The target is a RelE/ParE family toxin from a type II toxin-antitoxin system of Aurantiacibacter xanthus. Its binding site spans strands and neighboring helices, with hydrophobic side chains set among charged ones, many of them arginines.

Target sequence: MLAKNVQLCDRGMRLIGRPLLLRMAEDADENLQDDLRAFAAEVETASWNSSKSLKRAFPEARIEGRRALVDLDERHCAVIIVDYERSVTVVEYAGLRAEYQTAAATAAKSGRRK

Starting design, a helical minibinder of 86 residues: DEKEEFLEELYEILEDLFGEDKELRKAVKKIFKEIVEILKKPPTETSKDEFVEVFHELKKIIKKFPESKEPLEKFKDKIIDFILKN

Backbone model:
Amino acid sequence: MLAKNVQLCDRGMRLIGRPLLLRMAEDADENLQDDLRAFAAEVETASWNSSKSLKRAFPEARIEGRRALVDLDERHCAVIIVDYERSVTVVEYAGLRAEYQTAAATAAKSGRRK
Amino acid sequence: DEKEEFLEELYEILEDLFGEDKELRKAVKKIFKEIVEILKKPPTETSKDEFVEVFHELKKIIKKFPESKEPLEKFKDKIIDFILKN
């Protein structure tokens, strides 16, 4: 007998940092707004228990430790931090992917120029 | 209390930056003051979202002052840990 009780009604992941998504959406066209809405809904309904289940939802995600970079469209990304034990996802960044990666690359090169 | 310990941990991370560039010190102190203001609010979903908005500002500082990357990434990680804990 499969007992699906109230405890098994998945509440999904808690999504913290939604204002970063909203800030991006304010300047976004309708397609990006739809992608952002779909991204938030996917996270909030997810039952991720490991990076493998996260990767199943976002196959092209780049995962490093508890961080995952998820492409929203050809030019935009969100970077999230996932706590699988507490089922919480924190948005660390939302915006142009080039601006996220360029800042990281510039910092690394500046530290090594000597 | 937990808020005071959190603020002390954050301040310790930032101390390494206070002796550096004057502009960097000013930017870092502004960020710290913003965290203090957020902590004055009840611990709700709204206050947690406000912590995350600080991450955008931290990224701008790191872009302008690459030497601040390690301390400010630790600073950000402490904020994330606080959010997850509460």

All structures here were modelled, and every effect on binding was predicted from those models rather than measured. Each design added mutations to the best design so far and was compared with it.

## Design 1: D49M+E53Y+E73R

Predicted affinity fell sharply with D49M+E53Y+E73R. In the binder's third helix, Asp49 had hydrogen-bonded to the backbone of target Gly17, and Glu53 had paired with target Arg23. Fourth-helix Glu73 had sat near the target's like-charged Glu92. The mutant gave no reliable pose, leaving the cause unclear.

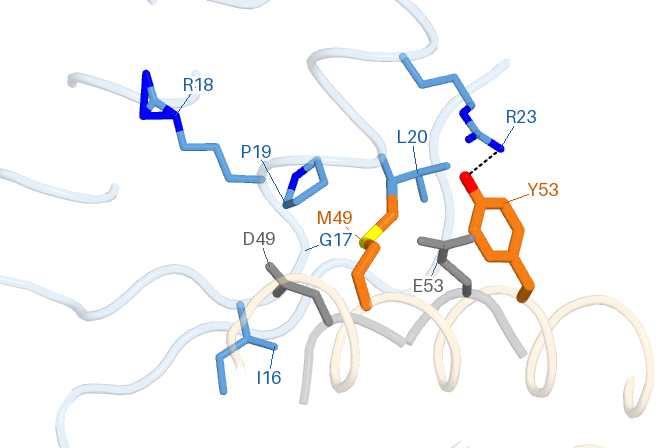
D49M and E53Y near target Gly17, Pro19 and Arg23, with old side chains gray, new ones orange and target residues blue. Here and below, any dashes link polar atoms that lie close in one sampled model; the text counts only contacts that most of the models share.

## Design 2: D81V+L84S

D81V+L84S was predicted to impair binding severely. In the fourth helix, Asp81 had formed a salt bridge with target Arg66, while Leu84 lay against target Asp83 and Val88. Losing both charge and hydrophobic bulk may explain why the binder could not be placed with confidence.

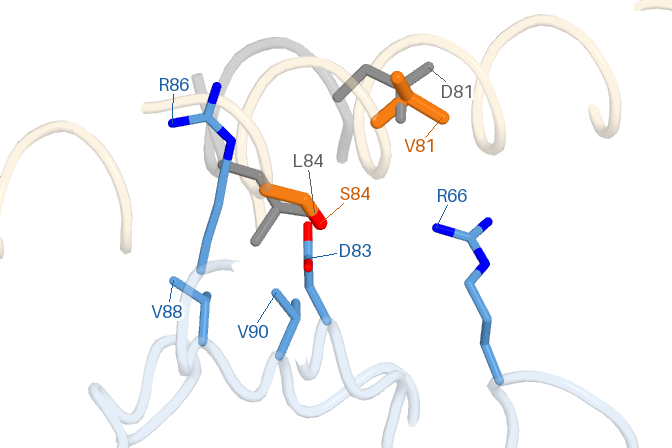
D81V and L84S near target Arg66, Asp83 and Val88.

## Design 3: E53I+K59W

E53I+K59W increased predicted affinity and was kept. In the third helix, Ile53 still touched target Pro19 but gave up the Arg23 salt bridge. Trp59 retained contact with target Tyr93 and traded Tyr100 for Glu99, which also paired with binder Lys63. The broad indole ring may cover this surface better than lysine.

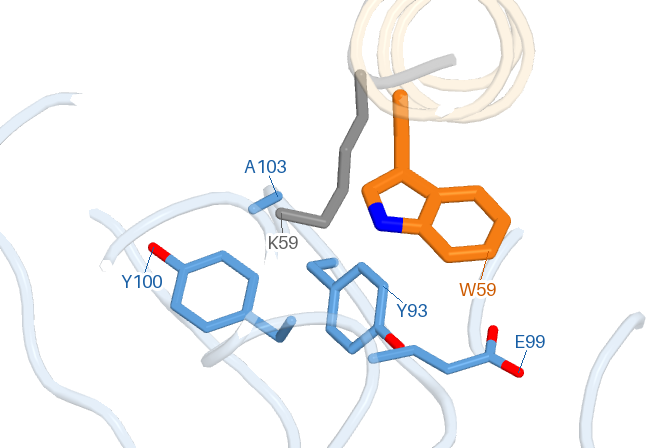
K59W near target Tyr93, Glu99 and Tyr100.

## Design 4: E45T+D49G+K76R

With E45T+D49G+K76R, predicted affinity dropped steeply. Glu45 had paired with target Arg14, and Lys76 with target Glu92. Glycine removed Asp49's hydrogen-bonding side chain and may have loosened the helix, but no dependable pose emerged to check this.

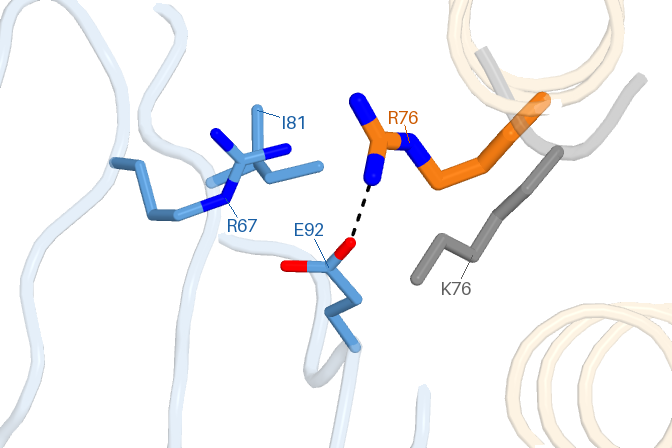
K76R near target Arg67, Ile81 and Glu92.

## Design 5: V52A+I53M

V52A+I53M was predicted to improve binding and was carried forward. Ala52 stayed against target Gly17 but left Leu20, which binder His56 now touched. Flexible Met53 reached target Arg23 as well as Pro19. A smaller residue at 52 may let the helix settle closer, though neither mutation was tried alone.

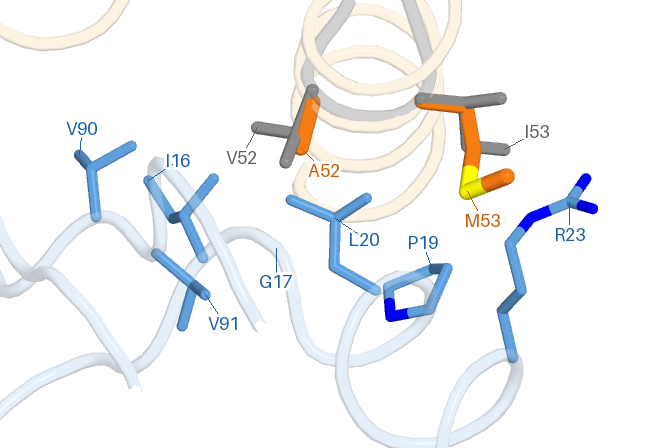
V52A and I53M near target Gly17, Pro19, Leu20 and Arg23.

## Design 6: P43T+K48L+K69A

Predicted affinity rose with P43T+K48L+K69A, making this the best design so far. Third-helix Lys48 had been close to target Arg14, so leucine plausibly relieved repulsion despite only grazing the target. Fourth-helix Ala69 kept contact with target Ala107 but lost Ala103. Position 43, in a loop, made no lasting contact before or after.

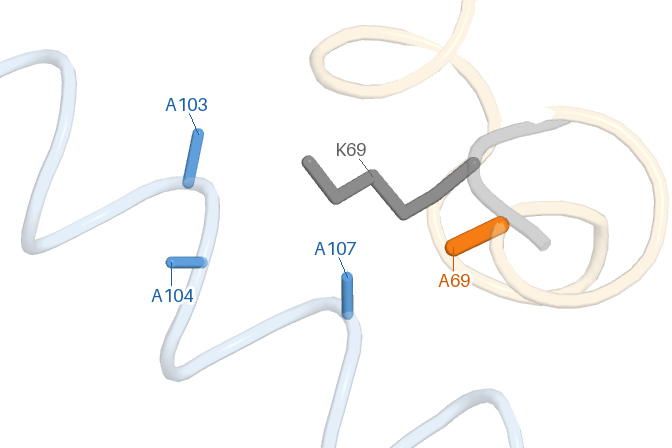
K69A near target Ala103 and Ala107.

## Design 7: L48F+D49S

L48F+D49S brought a large decrease in predicted affinity. Phe48 rested on target Ile16, and Ser49 preserved the Gly17 hydrogen bond, but binder residues 45, 52 and 55 each lost a packing contact. The ring may have crowded its neighbors, or aspartate's charge may matter near so many arginines.

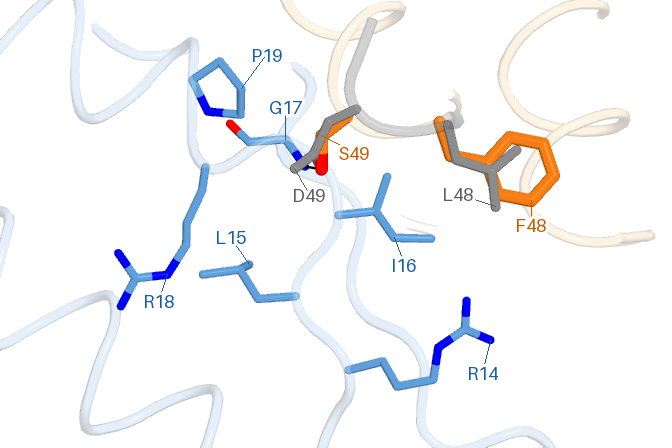
L48F and D49S near target Arg14, Ile16, Gly17 and Pro19.

## Design 8: P66I+E73Y

For P66I+E73Y, binding was predicted to be much weaker. Binder Pro66 had leaned on target Thr106, while Glu73 only brushed target Arg67. Proline may shape the loop between the third and fourth helices, but the mutant's pose was too uncertain to tell.

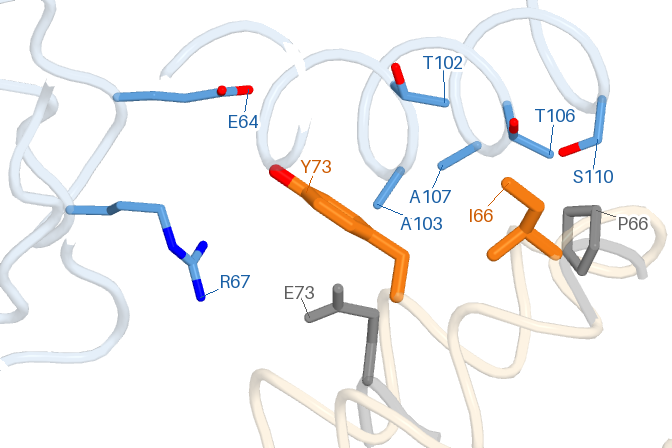
P66I and E73Y near target Arg67, Thr106 and Ser110.

## Design 9: K76D+D77E

K76D+D77E decreased predicted affinity. Lys76 had paired with target Glu92 while sitting near the like-charged Arg67, and aspartate reversed both relationships. Glu77 kept the salt bridges to target Arg66 and Arg67, so the charge reversal at 76 seems the likelier cause.

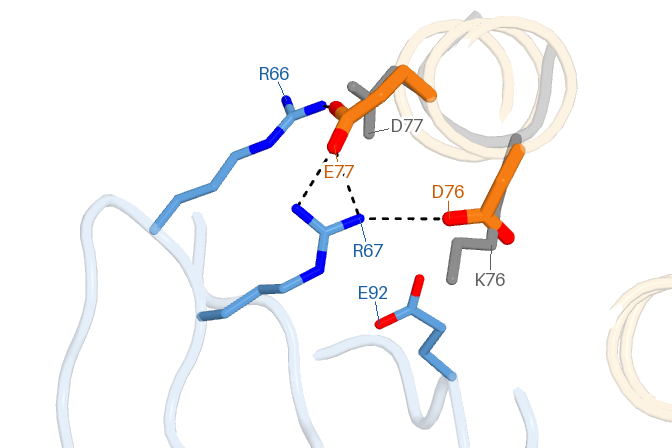
K76D and D77E near target Arg66, Arg67 and Glu92.

## Design 10: E70L+L84I

E70L+L84I left predicted affinity essentially unchanged and was not kept. Position 70 had no persistent target contact either way. Ile84 still touched target Asp83 but lost Val88 and a backbone hydrogen bond to Arg86, suggesting some latitude for a similar hydrophobic residue.

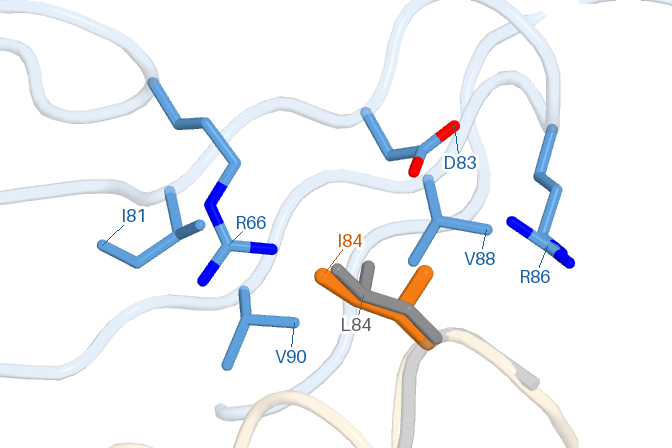
L84I near target Asp83, Arg86 and Val88.

## Design 11: L48M+I80R

L48M+I80R was predicted to impair binding greatly. Met48 lay against target Ile16. Arg80 kept isoleucine's contact with target Ile81 and gained a salt bridge to Glu92, but put positive charge beside Arg66 and Arg67. That repulsion may have outweighed the new pairing.

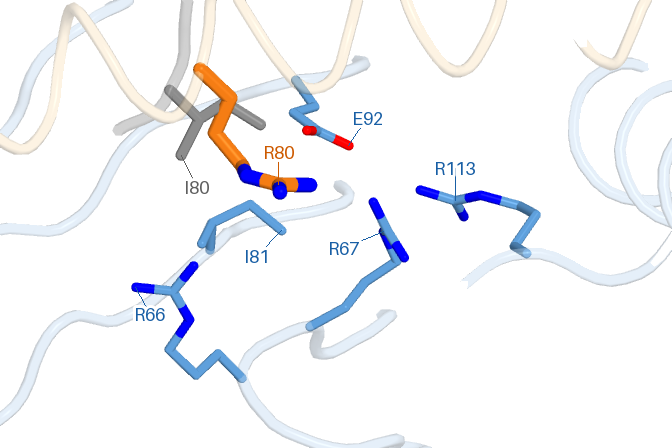
I80R near target Arg66, Arg67, Ile81 and Glu92.

## Design 12: F32Y+E45D+H56Y

F32Y+E45D+H56Y raised predicted affinity and became the best design so far. Third-helix Tyr56 packed against target Arg23, as histidine had, and added a hydrogen bond to it. Asp45 preserved the contacts with target Arg14 and Ile16, and binder Asn86 gained a backbone hydrogen bond to Arg14. Second-helix position 32 still had no steady target contact. The new hydrogen bonds are a plausible source of the gain.

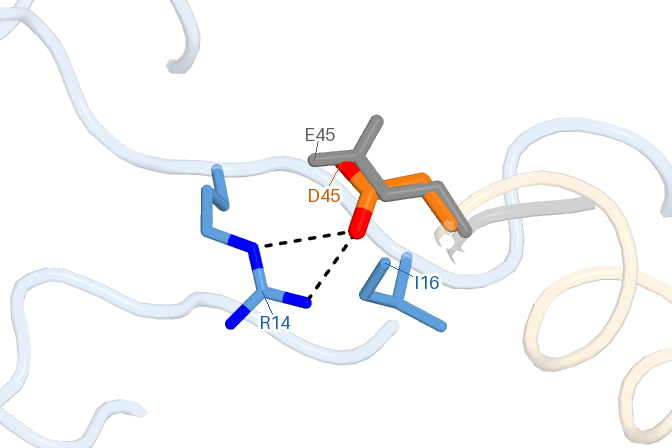
E45D near target Arg14 and Ile16.

## Design 13: E70D+D77E

Predicted binding held about level with E70D+D77E, which was set aside. Asp70 merely skimmed the target's C-terminal tail. Glu77 maintained both arginine salt bridges, suggesting that charge matters more than length here.

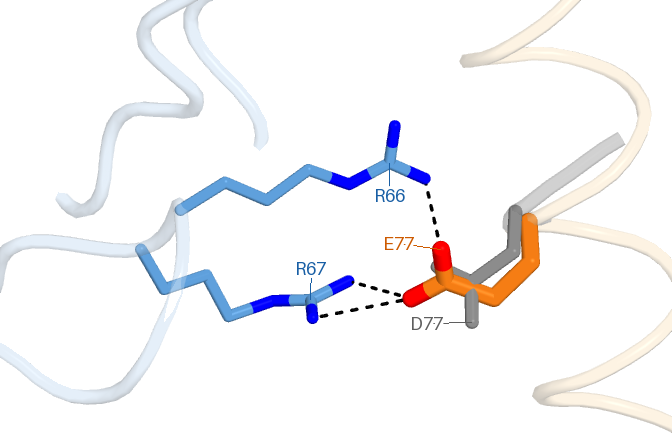
D77E near target Arg66 and Arg67.

## Design 14: L17M+E70D+D77E

L17M+E70D+D77E made no appreciable difference to predicted affinity and was not adopted. Binder position 17, in the first helix, made no regular target contact before or after. Asp70 grazed target Gly111, and Glu77 again paired with both arginines.

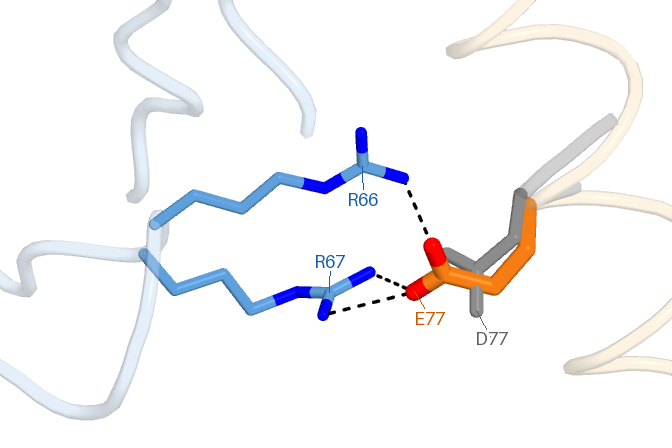
D77E beside target Arg66 and Arg67.

## Design 15: A52I+A69D+L84R

A52I+A69D+L84R lowered predicted affinity substantially. Asp69 hydrogen-bonded to the backbone of target Ala107. Arg84 paired with target Asp83 but left Val88 and sat near Arg66 and Arg86. Ile52 touched more of the target, yet binder Phe55 lost packing and Tyr56 its hydrogen bond. Crowding at 52 and repulsion at 84 could both have contributed.

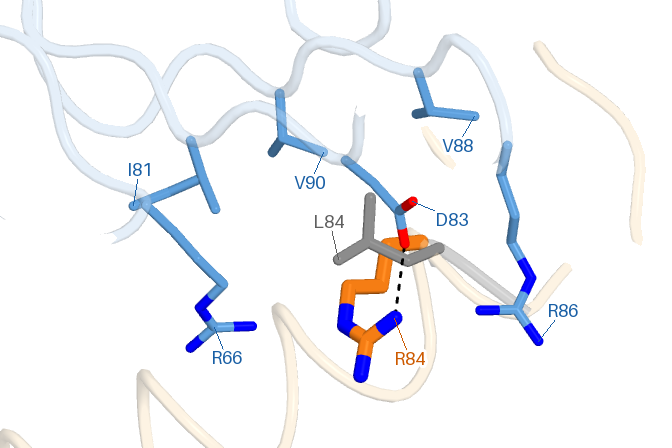
L84R near target Arg66, Asp83, Arg86 and Val88.

## Design 16: P66R+D77Y+I80V

Under P66R+D77Y+I80V, predicted affinity decreased markedly. The binder's new Arg66 lost proline's contacts with target Thr106 and Ser110. Tyr77 replaced two salt bridges with packing against target Arg66 and Ile81, while Val80 still touched Ile81. The whole binder shifted, perhaps because it had lost its hold in two places.

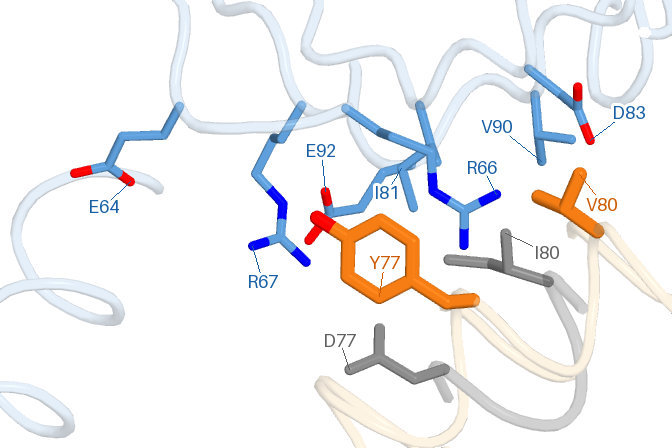
D77Y and I80V near target Arg66, Arg67 and Ile81.

## Design 17: D49E+I80L+D81N

D49E+I80L+D81N was predicted to weaken binding considerably. Glu49 added a hydrogen bond to the backbone of target Arg18, and Leu80 reached target Val90, but neutral Asn81 lost the salt bridge to Arg66. That loss may have been costly, though altered fit at 49 or 80 cannot be excluded.

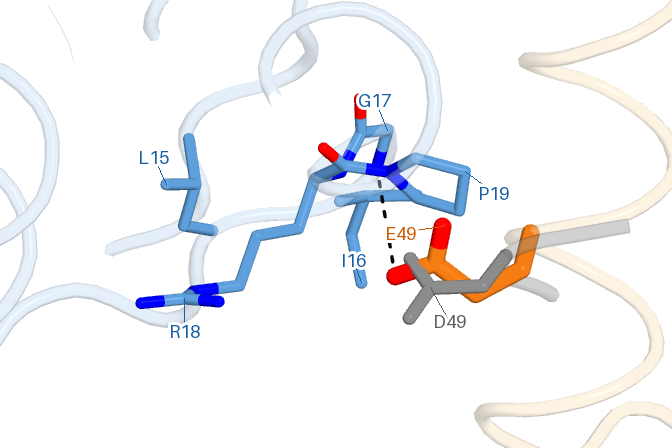
D49E near target Ile16, Gly17, Arg18 and Pro19.

## What this target wants

Design 12 was the best overall, with a confidently modelled interface and far higher predicted affinity than the start. It carried F32Y+P43T+E45D+K48L+V52A+E53M+H56Y+K59W+K69A.

Final sequence: DEKEEFLEELYEILEDLFGEDKELRKAVKKIYKEIVEILKKPTTDTSLDEFAMVFYELWKIIKKFPESAEPLEKFKDKIIDFILKN

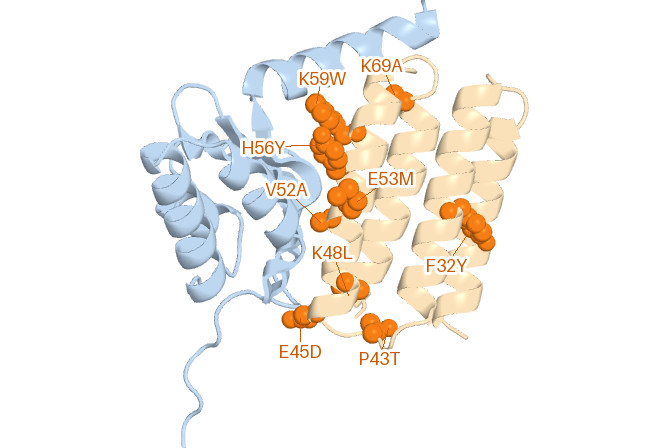
The final complex, with the target pale blue, the binder pale orange and side chains that differ from the start shown as orange spheres.

Because mutations came in groups, individual preferences remain inferences. Along the binder's third helix, the predictions favor an acid at 45 facing target Arg14, uncharged leucine at 48, aspartate at 49 by the Gly17 backbone, and small alanine at 52. Aromatic residues carry the next stretch: Phe55 on target Leu20 and Val90, Tyr56 on Arg23, and Trp59 on Tyr93. Binder Lys63 then pairs with target Glu99, and Pro66 rests on Thr106.

Along the fourth helix, they favor alanine at 69, lysine at 76 for target Glu92, either acid at 77 for Arg66 and Arg67, and aspartate at 81 for Arg66. Hydrophobic Ile80, Ile83 and leucine or isoleucine at 84 cover the target's strands.

The predictions argue against positive charge at 48, 80 or 84, bulk at 52, and removing the acids at 77 and 81. Every design that replaced Asp49, Pro66 or Ile80 was predicted to bind much less well, and extra contacts were no guarantee of higher predicted affinity.